User: The target is bacterial 5-hydroxyisourate hydrolase: MAGRLTTHVLDTVHGTPASGVAVTLCDQDGNEIASGTTNADGRLDGPILDGDTFLPGRYTLEFGAGDYFRRVGLDLPEPAFLDVVVIAFGIADASSHYHVPLLISPYSYSTYRGS

The starting nanobody, numbered sequentially along its chain, is: QVQLQESGGGLVQPGGSLRLSCAASGFTGDVFYMSWVRQAPGEGREWVSGILSETGQKDYADSVKGRFTIARDNVKNTLYLLMDSLKSDDTAVYYCAKLDIYDDDDDDGVEASWGQGTQVTVSS

Backbone model:
């Protein structure tokens, strides 16, 4: 079975999926290799990376949290404290599913390896 | 269905303390996020503090950091908020919230449960 990379963004202020969050995947050199925007369920419409391009290595995910919270009506300072949330992680097994969920609030975030 | 019941609110002088409780009933999965969200009259919702079941990570809004403590009793299935050094700005209805997170490939999503709220009033 081929592995894949997925994410899920949740808004802890409103208790909802975070829809319309920009998500960018970069390699270890900072080159963008994939991007997307979360749908109504706070997910991308498919894996952000799969198939022949899903390879072991070091990566970052970048999430536009500040832009999201302003769009849903929060009055945040400029710049926002958590403007872009960056998660650095590793993929060791190209046959595994890597799920990287993100819970966001204006001043905190949480992540874990999901399933 | 998860049901949440808050208690522990009341009237307190500035500088005082209160402990809020949120008793949860009903079956949930292994991954969930429990939190306190408050709302003052005529204001939007303000996330106060939360705890993620998967990691045990606790986080606080800057406005309450160092004064409030969140805790969860796994045996009693109860979430607490210990509020110290209370200020007039802390006057609000405090809601307990629980997000049950379903992260399988079938996109089961997230289910939110909210309590009815408990009033905290800090007199001037």
């Amino acid at each position: 079975m081929a592995g894949r990379l997925t994410t899920h963004v949740l808004d802890t202020v409103h208790g909802t999926p975070a829809s319309g969050v920009a998500v960018t995947l970069c390699d270890q050199d900072g080159n963008e290799i994939a991007s997307g925007t979360t749908n109504a369920d706070g997910r991308l419409d498919g894996p952000i990376l799969d198939g022949d391009t899903f390879l072991p290595g070091r990566y970052t995910l970048e999430f536009g949290a500040g832009d999201y919270f302003r769009r849903v009506g929060l009055d945040l300072p400029e710049p926002a404290f958590l403007d872009v949330v960056v998660i650095a992680f590793g993929i060791a097994d190209a046959s595994s599913h890597y799920h990287v969920p993100l819970l966001i609030s204006p001043y905190s975030y949480s992540t874990y390896r999901g399933s | 269905q998860v049901q949440l019941q808050e208690s522990g609110g009341g009237l307190v002088q500035p500088g005082g303390s209160l402990r809020l409780s949120c008793a949860a009933s009903g079956f949930t999965g292994d991954v969930f996020y429990m939190s306190w969200v408050r709302q003052a009259p005529g204001e939007g919702r303000e996330w106060v503090s939360g705890i993620l079941s998967e990691t045990g990570q606790k986080d606080y809004a800057d406005s309450v950091k160092g004064r409030f403590t969140i805790a969860r009793d796994n045996v009693k299935n109860t979430l607490y908020l210990l509020m110290d050094s209370l200020k007039s700005d802390d006057t609000a209805v405090y809601y307990c919230a629980k997000l049950d997170i379903y992260d399988d490939d079938d996109d089961d999503g997230v289910e939110a449960s909210w309590g009815q709220g408990t009033q905290v009033t800090v007199s001037s």

Model: All structures and binding outcomes here are computed predictions, not measurements.

User: Is a design with D107H in the nanobody's CDR3 a better binder, a worse one, or equivalent?

Model: Equivalent, by prediction. Aspartate and histidine both only graze target R43, so there seems little to lose. The starting design remains the current lead.

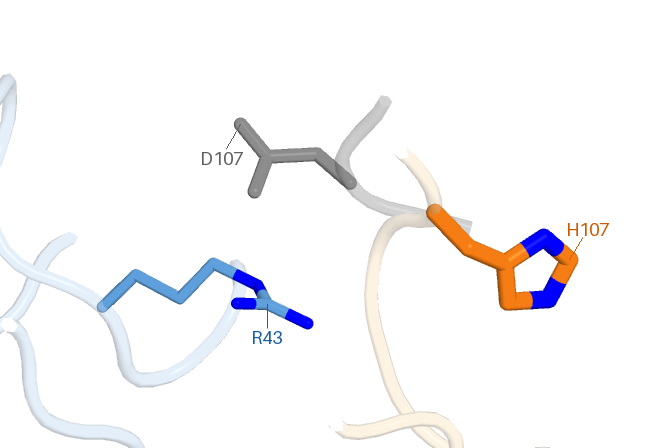
D107H beside target R43, with the old side chain gray, the new one orange and the target residue blue. These views use one predicted model apiece and draw its polar contacts as dashes; the text follows the consensus of the predictions, so the two can differ.

User: How would you classify L99N's effect on affinity: enhancing, neutral or detrimental?

Model: Strongly detrimental, as modelled. L99 in CDR3 rests against target G15, and with asparagine the nanobody has no reliable placement. Glycine leaves its backbone exposed, and a nonpolar leucine probably covers it better than an amide that prefers water.

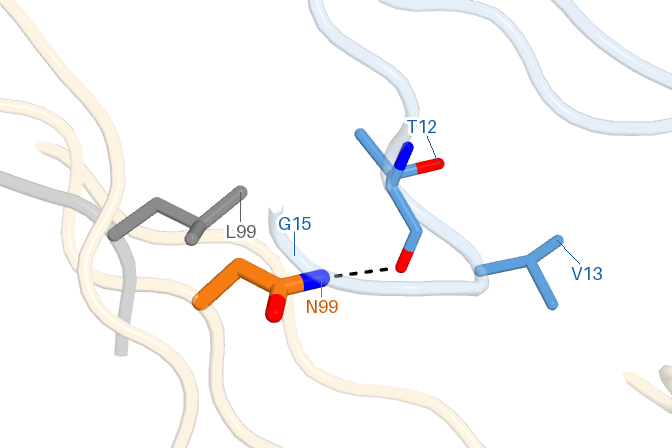
L99N with target T12, V13 and G15.

User: Relative to the current lead, would M34E raise or lower binding?

Model: Neither; predicted binding is about the same. This CDR1 position makes no lasting contact with the target as either residue, and the swap is not kept.

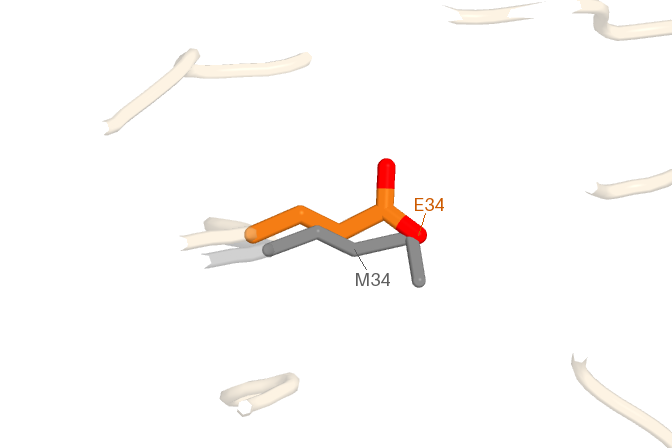
M34E, with no target residue near enough to show.

User: Can A112H be regarded as beneficial for engaging the target?

Model: No, it is predicted to be detrimental. A112 in CDR3 just brushes target G15, and histidine leaves the pose uncertain. The ring may be too bulky so close to the target's backbone.

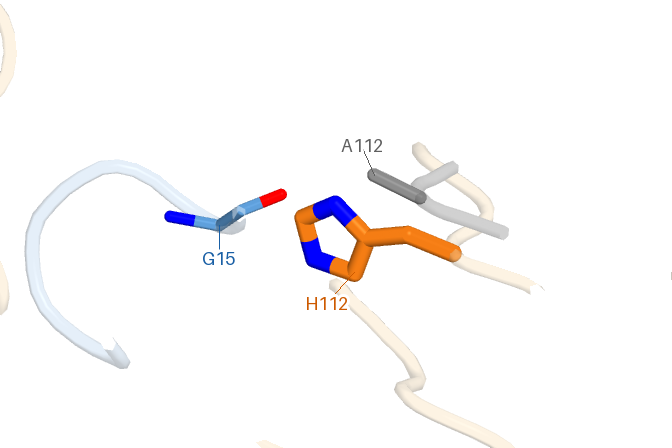
A112H beside target G15.

User: Does Y33N together with V110I improve binding?

Model: No, the pair makes predicted binding worse. In the current lead, Y33 in CDR1 lies against target T12 and L103, while V110 in CDR3 meets target L10. The new design has no dependable pose. Asparagine gives up a broad aromatic surface and isoleucine adds bulk, but their effects cannot be separated.

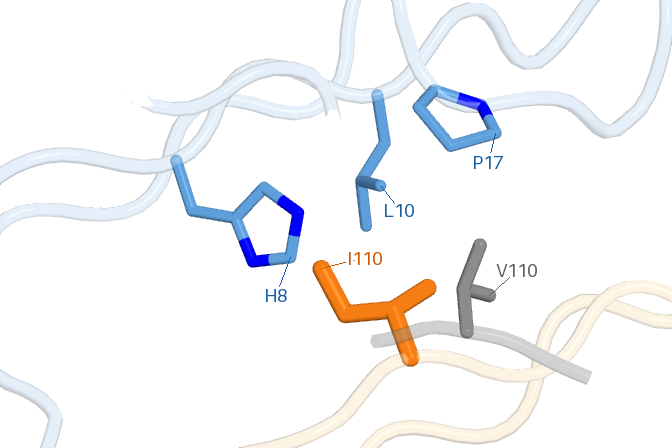
V110I with target H8, L10 and P17.

User: How does D105E come out: better, worse or equivalent?

Model: Equivalent in the predictions. D105 in CDR3 skims target R4 and H97, whereas the longer glutamate forms a salt bridge with R4. That ion pair may only repay the cost of shedding water and fixing a flexible side chain. The current lead stands.

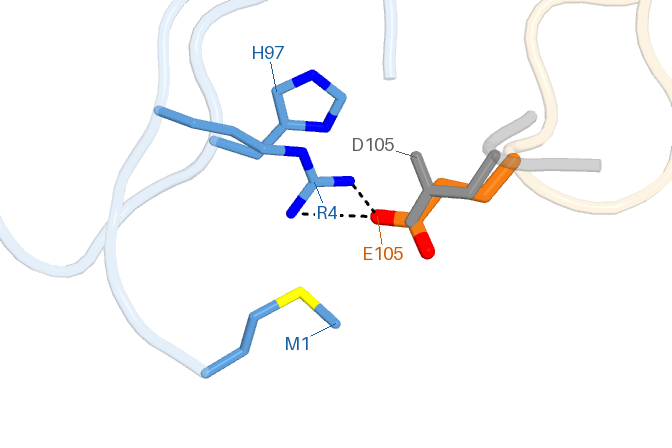
D105E with target M1, R4 and H97.

User: Is G109N enhancing, neutral or detrimental for affinity?

Model: Enhancing, as computed. G109 in CDR3 lightly touches target H8 and R43, and asparagine only grazes R43, so its contacts do not explain the gain. Replacing a flexible glycine might steady the loop. The current lead now carries G109N.

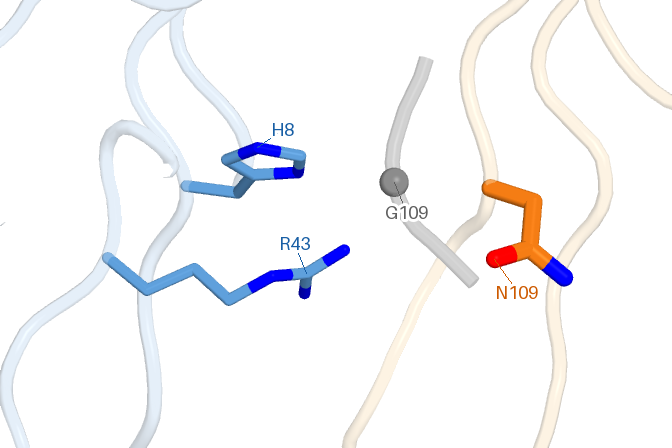
G109N with target H8 and R43.

User: Against this lead, would D103E plus D107G be expected to raise or lower binding?

Model: Neither; binding is expected to stay level. Both swaps are in CDR3. D103 has only glancing contact with target Y112, G114 and S115, while glutamate hydrogen-bonds to the backbone and side chain of S115. Framework W47 also gains contact with target V13. However, binder D107 forms a salt bridge with target R43 in this lead, and glycine removes it. The gains and the loss plausibly cancel, and the pair is not kept.

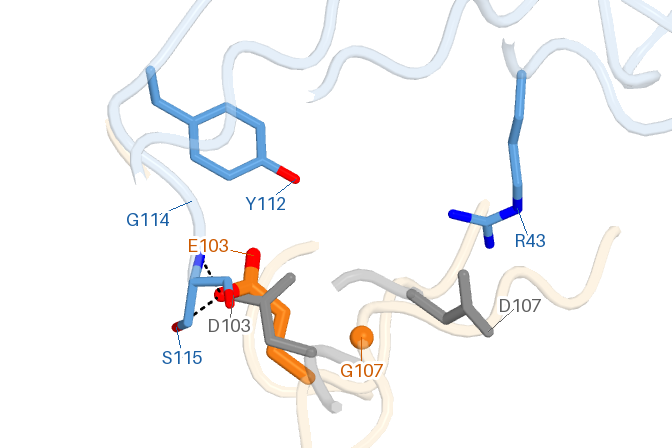
D103E and D107G with target R43, Y112, G114 and S115.

User: Can Y33M with A112H be considered beneficial?

Model: No, it is modelled as highly detrimental. In the current lead, binder Y33 covers target T12 and L103, and binder A112 sits snugly against target G15. With both swaps, no convincing pose emerges. A112H is unfavorable alone in the starting design, and losing the tyrosine ring may add to the damage.

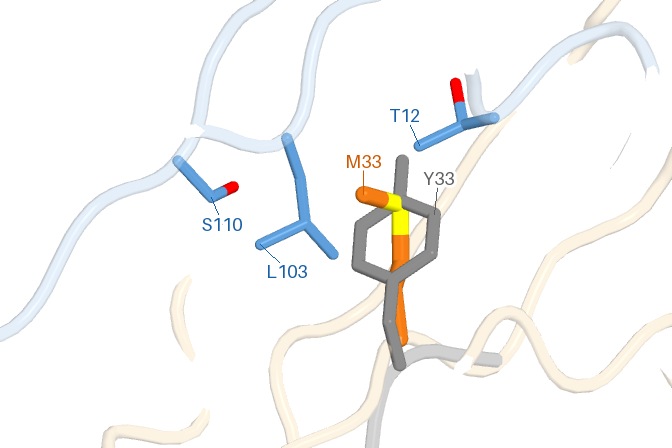
Y33M laid onto the earlier design's pose, with target T12, L103 and S110.

User: Does A112L improve binding?

Model: No, it makes predicted binding much worse. Alanine fits against target G15, but the leucine design cannot be placed with confidence. Since histidine also fares badly here, size is a likelier problem than polarity.

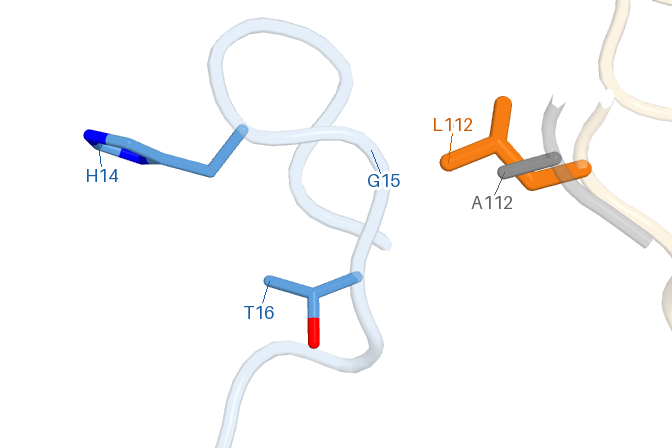
A112L with target H14, G15 and T16.

User: Is a design with E54D and D105S better, worse or equivalent?

Model: A far worse binder, by prediction. E54 in CDR2 leans on target Y112, and D105 in CDR3 brushes target H97 and S115. After the swaps, the binding pose is unresolved. Aspartate may be too short to lie along the tyrosine, and serine removes a charge from CDR3; either could matter.

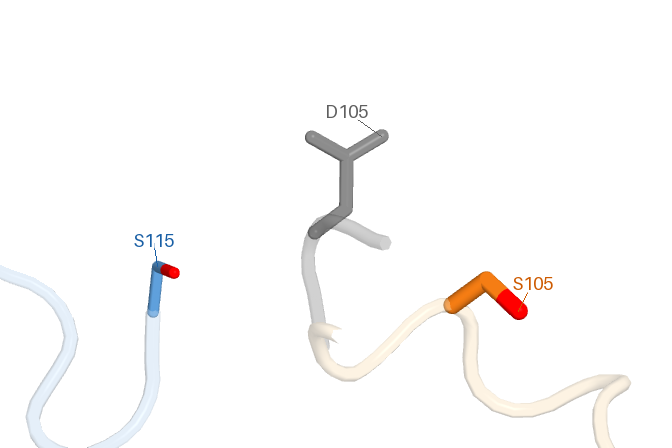
D105S laid onto the earlier design's pose, with target S115.

User: How would you classify E54I: enhancing, neutral or detrimental?

Model: Enhancing, in the predictions. Isoleucine keeps the contact with target Y112, and its hydrocarbon side chain probably suits the aromatic ring better than a charged one. Elsewhere, binder W47 gains contact with target V13, binder Q57 hydrogen-bonds to target S110, and the backbone of binder D106 bonds to target R43. E54I joins G109N in the current lead.

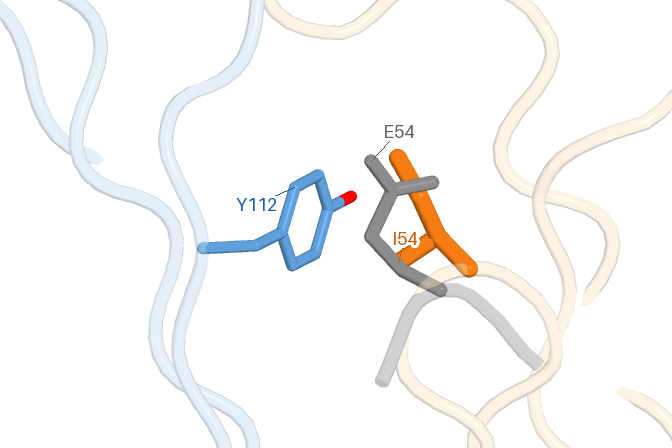
E54I beside target Y112.

User: Would L52K with D59L raise or lower binding relative to that lead?

Model: Lower it sharply, the predictions suggest. In CDR2, L52 contacts target Y112, while D59 sits against target S108 and hydrogen-bonds to it. The new design finds no trustworthy pose. One swap puts charge into a nonpolar contact and the other removes a hydrogen-bond acceptor, so both are plausible causes.

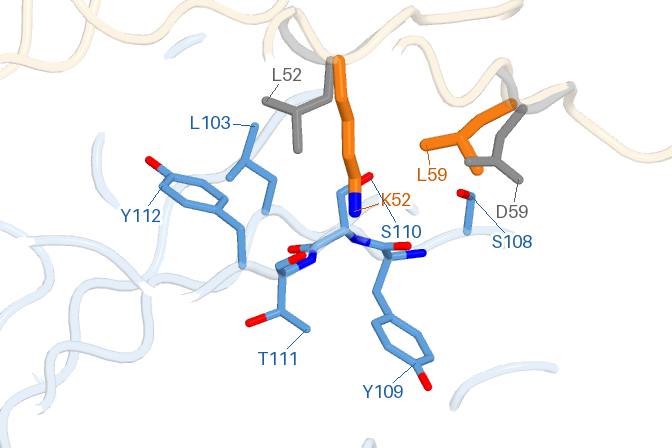
L52K and D59L laid onto the earlier design's pose, with target L103 and S108 through Y112.

User: Can D100E be regarded as beneficial?

Model: No, it is computed to be detrimental. Neither residue at this CDR3 position holds a steady contact with the target. Yet two hydrogen bonds disappear, from the backbone of binder D106 to target R43 and between the backbones of binder A112 and target G15. The longer side chain may shift the loop.

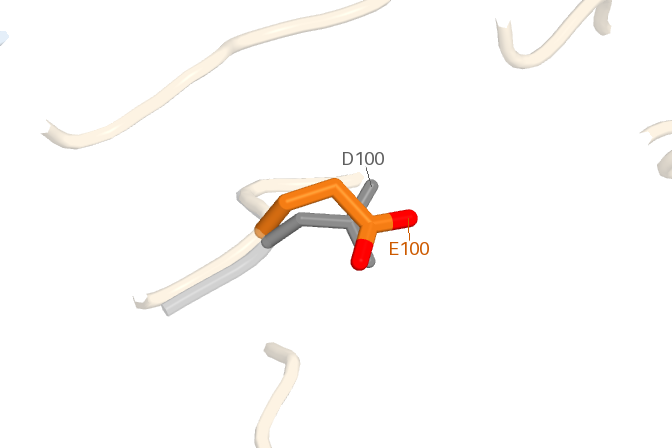
D100E, with no target residue near enough to show.

User: Does D105L improve binding?

Model: No, it weakens predicted binding. In the current lead, binder D105 forms a salt bridge with target R4 and rests on target H97. Leucine keeps neither contact, and the same two backbone hydrogen bonds to target R43 and G15 are lost. An acid seems to suit this spot, which fits glutamate being tolerated earlier.

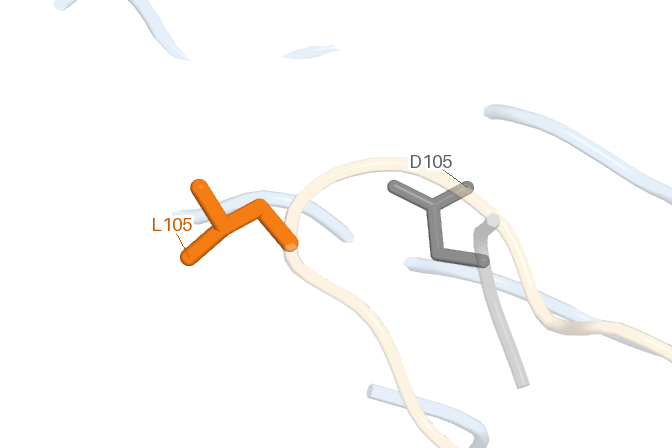
D105L, with the old binder laid onto the new pose and no target residue near enough to show.

User: How do V31T and D106G fare together: better, worse or equivalent?

Model: Equivalent, as modelled. In CDR1, threonine is shaped much like valine and keeps its contact with target Y112. In CDR3, G106 loses the backbone bond to target R43. Binder D108 gains a salt bridge with that arginine but also nears the like-charged target D41. Binder L99 moves from target G15 to L10, and framework D62 leaves target Y107. These trades appear to balance, and the current lead is unchanged.

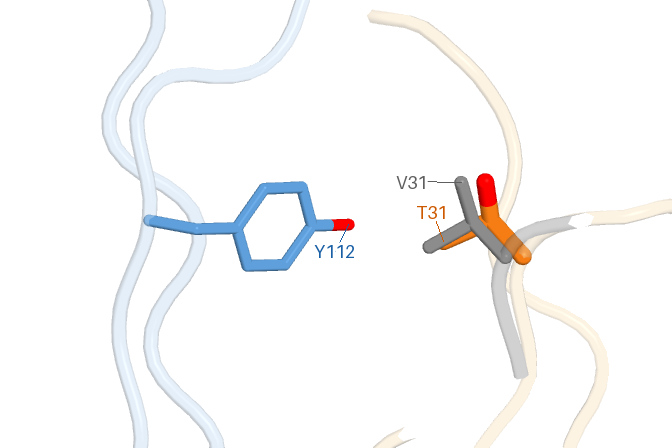
V31T beside target Y112.

User: Is D103E combined with D106G enhancing, neutral or detrimental?

Model: Enhancing, by prediction. Where binder D103 only grazes target R43, glutamate settles against target S115 and hydrogen-bonds to its backbone and side chain. Binder position 106 trades its backbone bond to target R43 for bonds to target H97 and the backbone of S115. Binder D107 gains a salt bridge with target R43, and binder D108 contacts and hydrogen-bonds to target H8.

In exchange, binder Q57, I101 and D105 lose their links to target S110, L103 and R4, respectively. Glutamate's reach and glycine's flexibility may together let CDR3 reseat itself. Each swap also appears in a neutral pair, so neither earns the credit alone. Both enter the current lead.

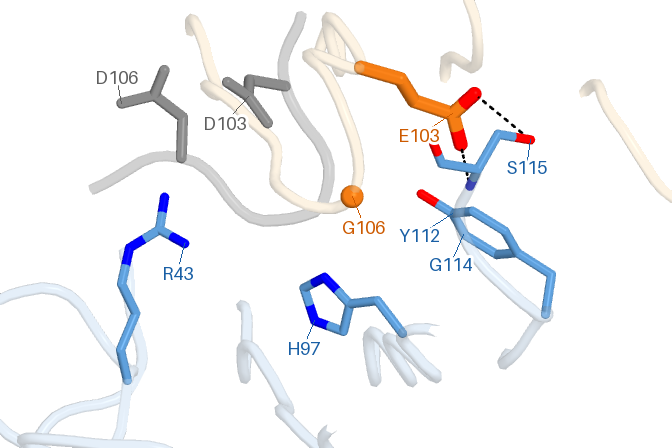
D103E and D106G with target R43, H97, Y112, G114 and S115.

User: Relative to the current lead, would L52V raise or lower binding?

Model: It is expected to lower it greatly. Binder L52 now lies against target S110, as does valine, and the only contact lost is between binder W47 and target T12. The shorter side chain may loosen nearby packing, but the contacts do not account for so large a drop.

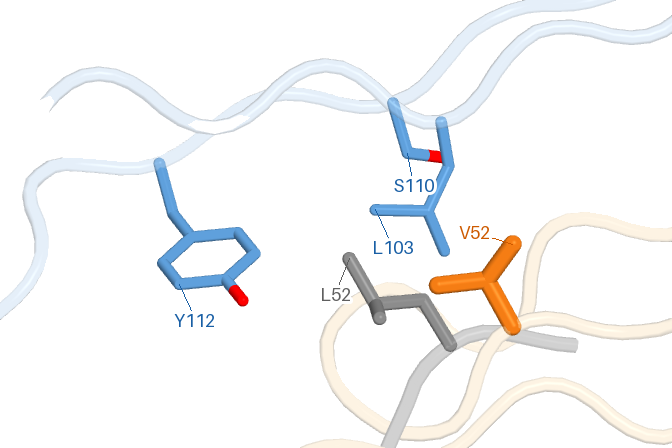
L52V with target L103, S110 and Y112.

User: Can Y33L be counted as beneficial?

Model: No, it is predicted to be severely detrimental. Tyrosine spans target T12 and L103, whereas leucine reaches only T12. Binder L99 picks up a contact with target T12 without making up the loss. Being nonpolar is apparently not enough here; the ring's length and breadth seem to matter.

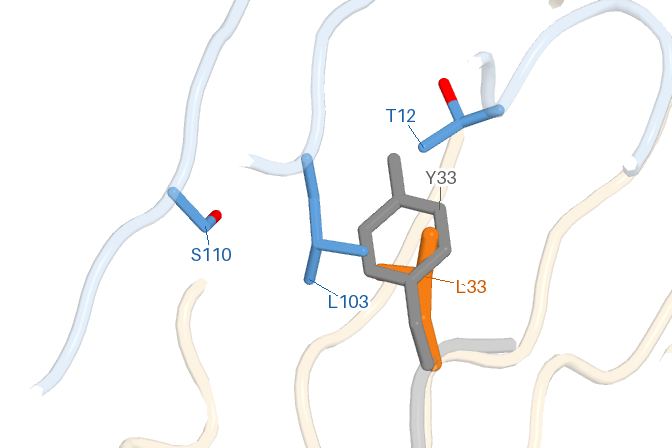
Y33L with target T12, L103 and S110.

User: Which design is best overall?

Model: The one carrying E54I, D103E, D106G and G109N. It is predicted to bind far better than the start, with moderate confidence in the modelled interface.

Its sequence is: QVQLQESGGGLVQPGGSLRLSCAASGFTGDVFYMSWVRQAPGEGREWVSGILSITGQKDYADSVKGRFTIARDNVKNTLYLLMDSLKSDDTAVYYCAKLDIYEDDGDDNVEASWGQGTQVTVSS

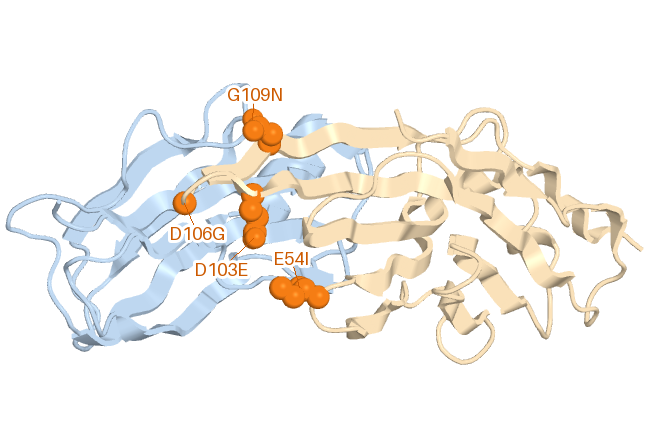
The whole final complex, with the target pale blue, the binder pale orange and the side chains that differ from the start as orange spheres.

User: What does this target want from a binder?

Model: The predictions favor a broad nonpolar and aromatic face. Binder Y33 spans target T12 and L103, and framework W47 covers target T12, V13, S105 and S108. Leucines suit binder positions 52 and 99, against target S110 and G15. Binder V31 and I54 meet target Y112, while binder I101 and V110 meet target L10.

They also favor well-placed polar contacts. Binder Q57 bonds to the backbone of target Y109, and binder D59 to target S108. In CDR3, E103 and G106 engage target S115, the acidic D107 and D108 pair with target R43, and D108 also bonds to target H8 and H99. Asparagine is preferred to glycine at binder position 109. Some of these residues, including W47, Q57 and D108, are never swapped, so their roles rest on modelled contacts alone.

On the binder, the predictions argue against bulk at 112, smaller side chains at 33 or 52, asparagine at 99, leucine at 105 and lengthening D100, even though that residue has no steady contact with the target.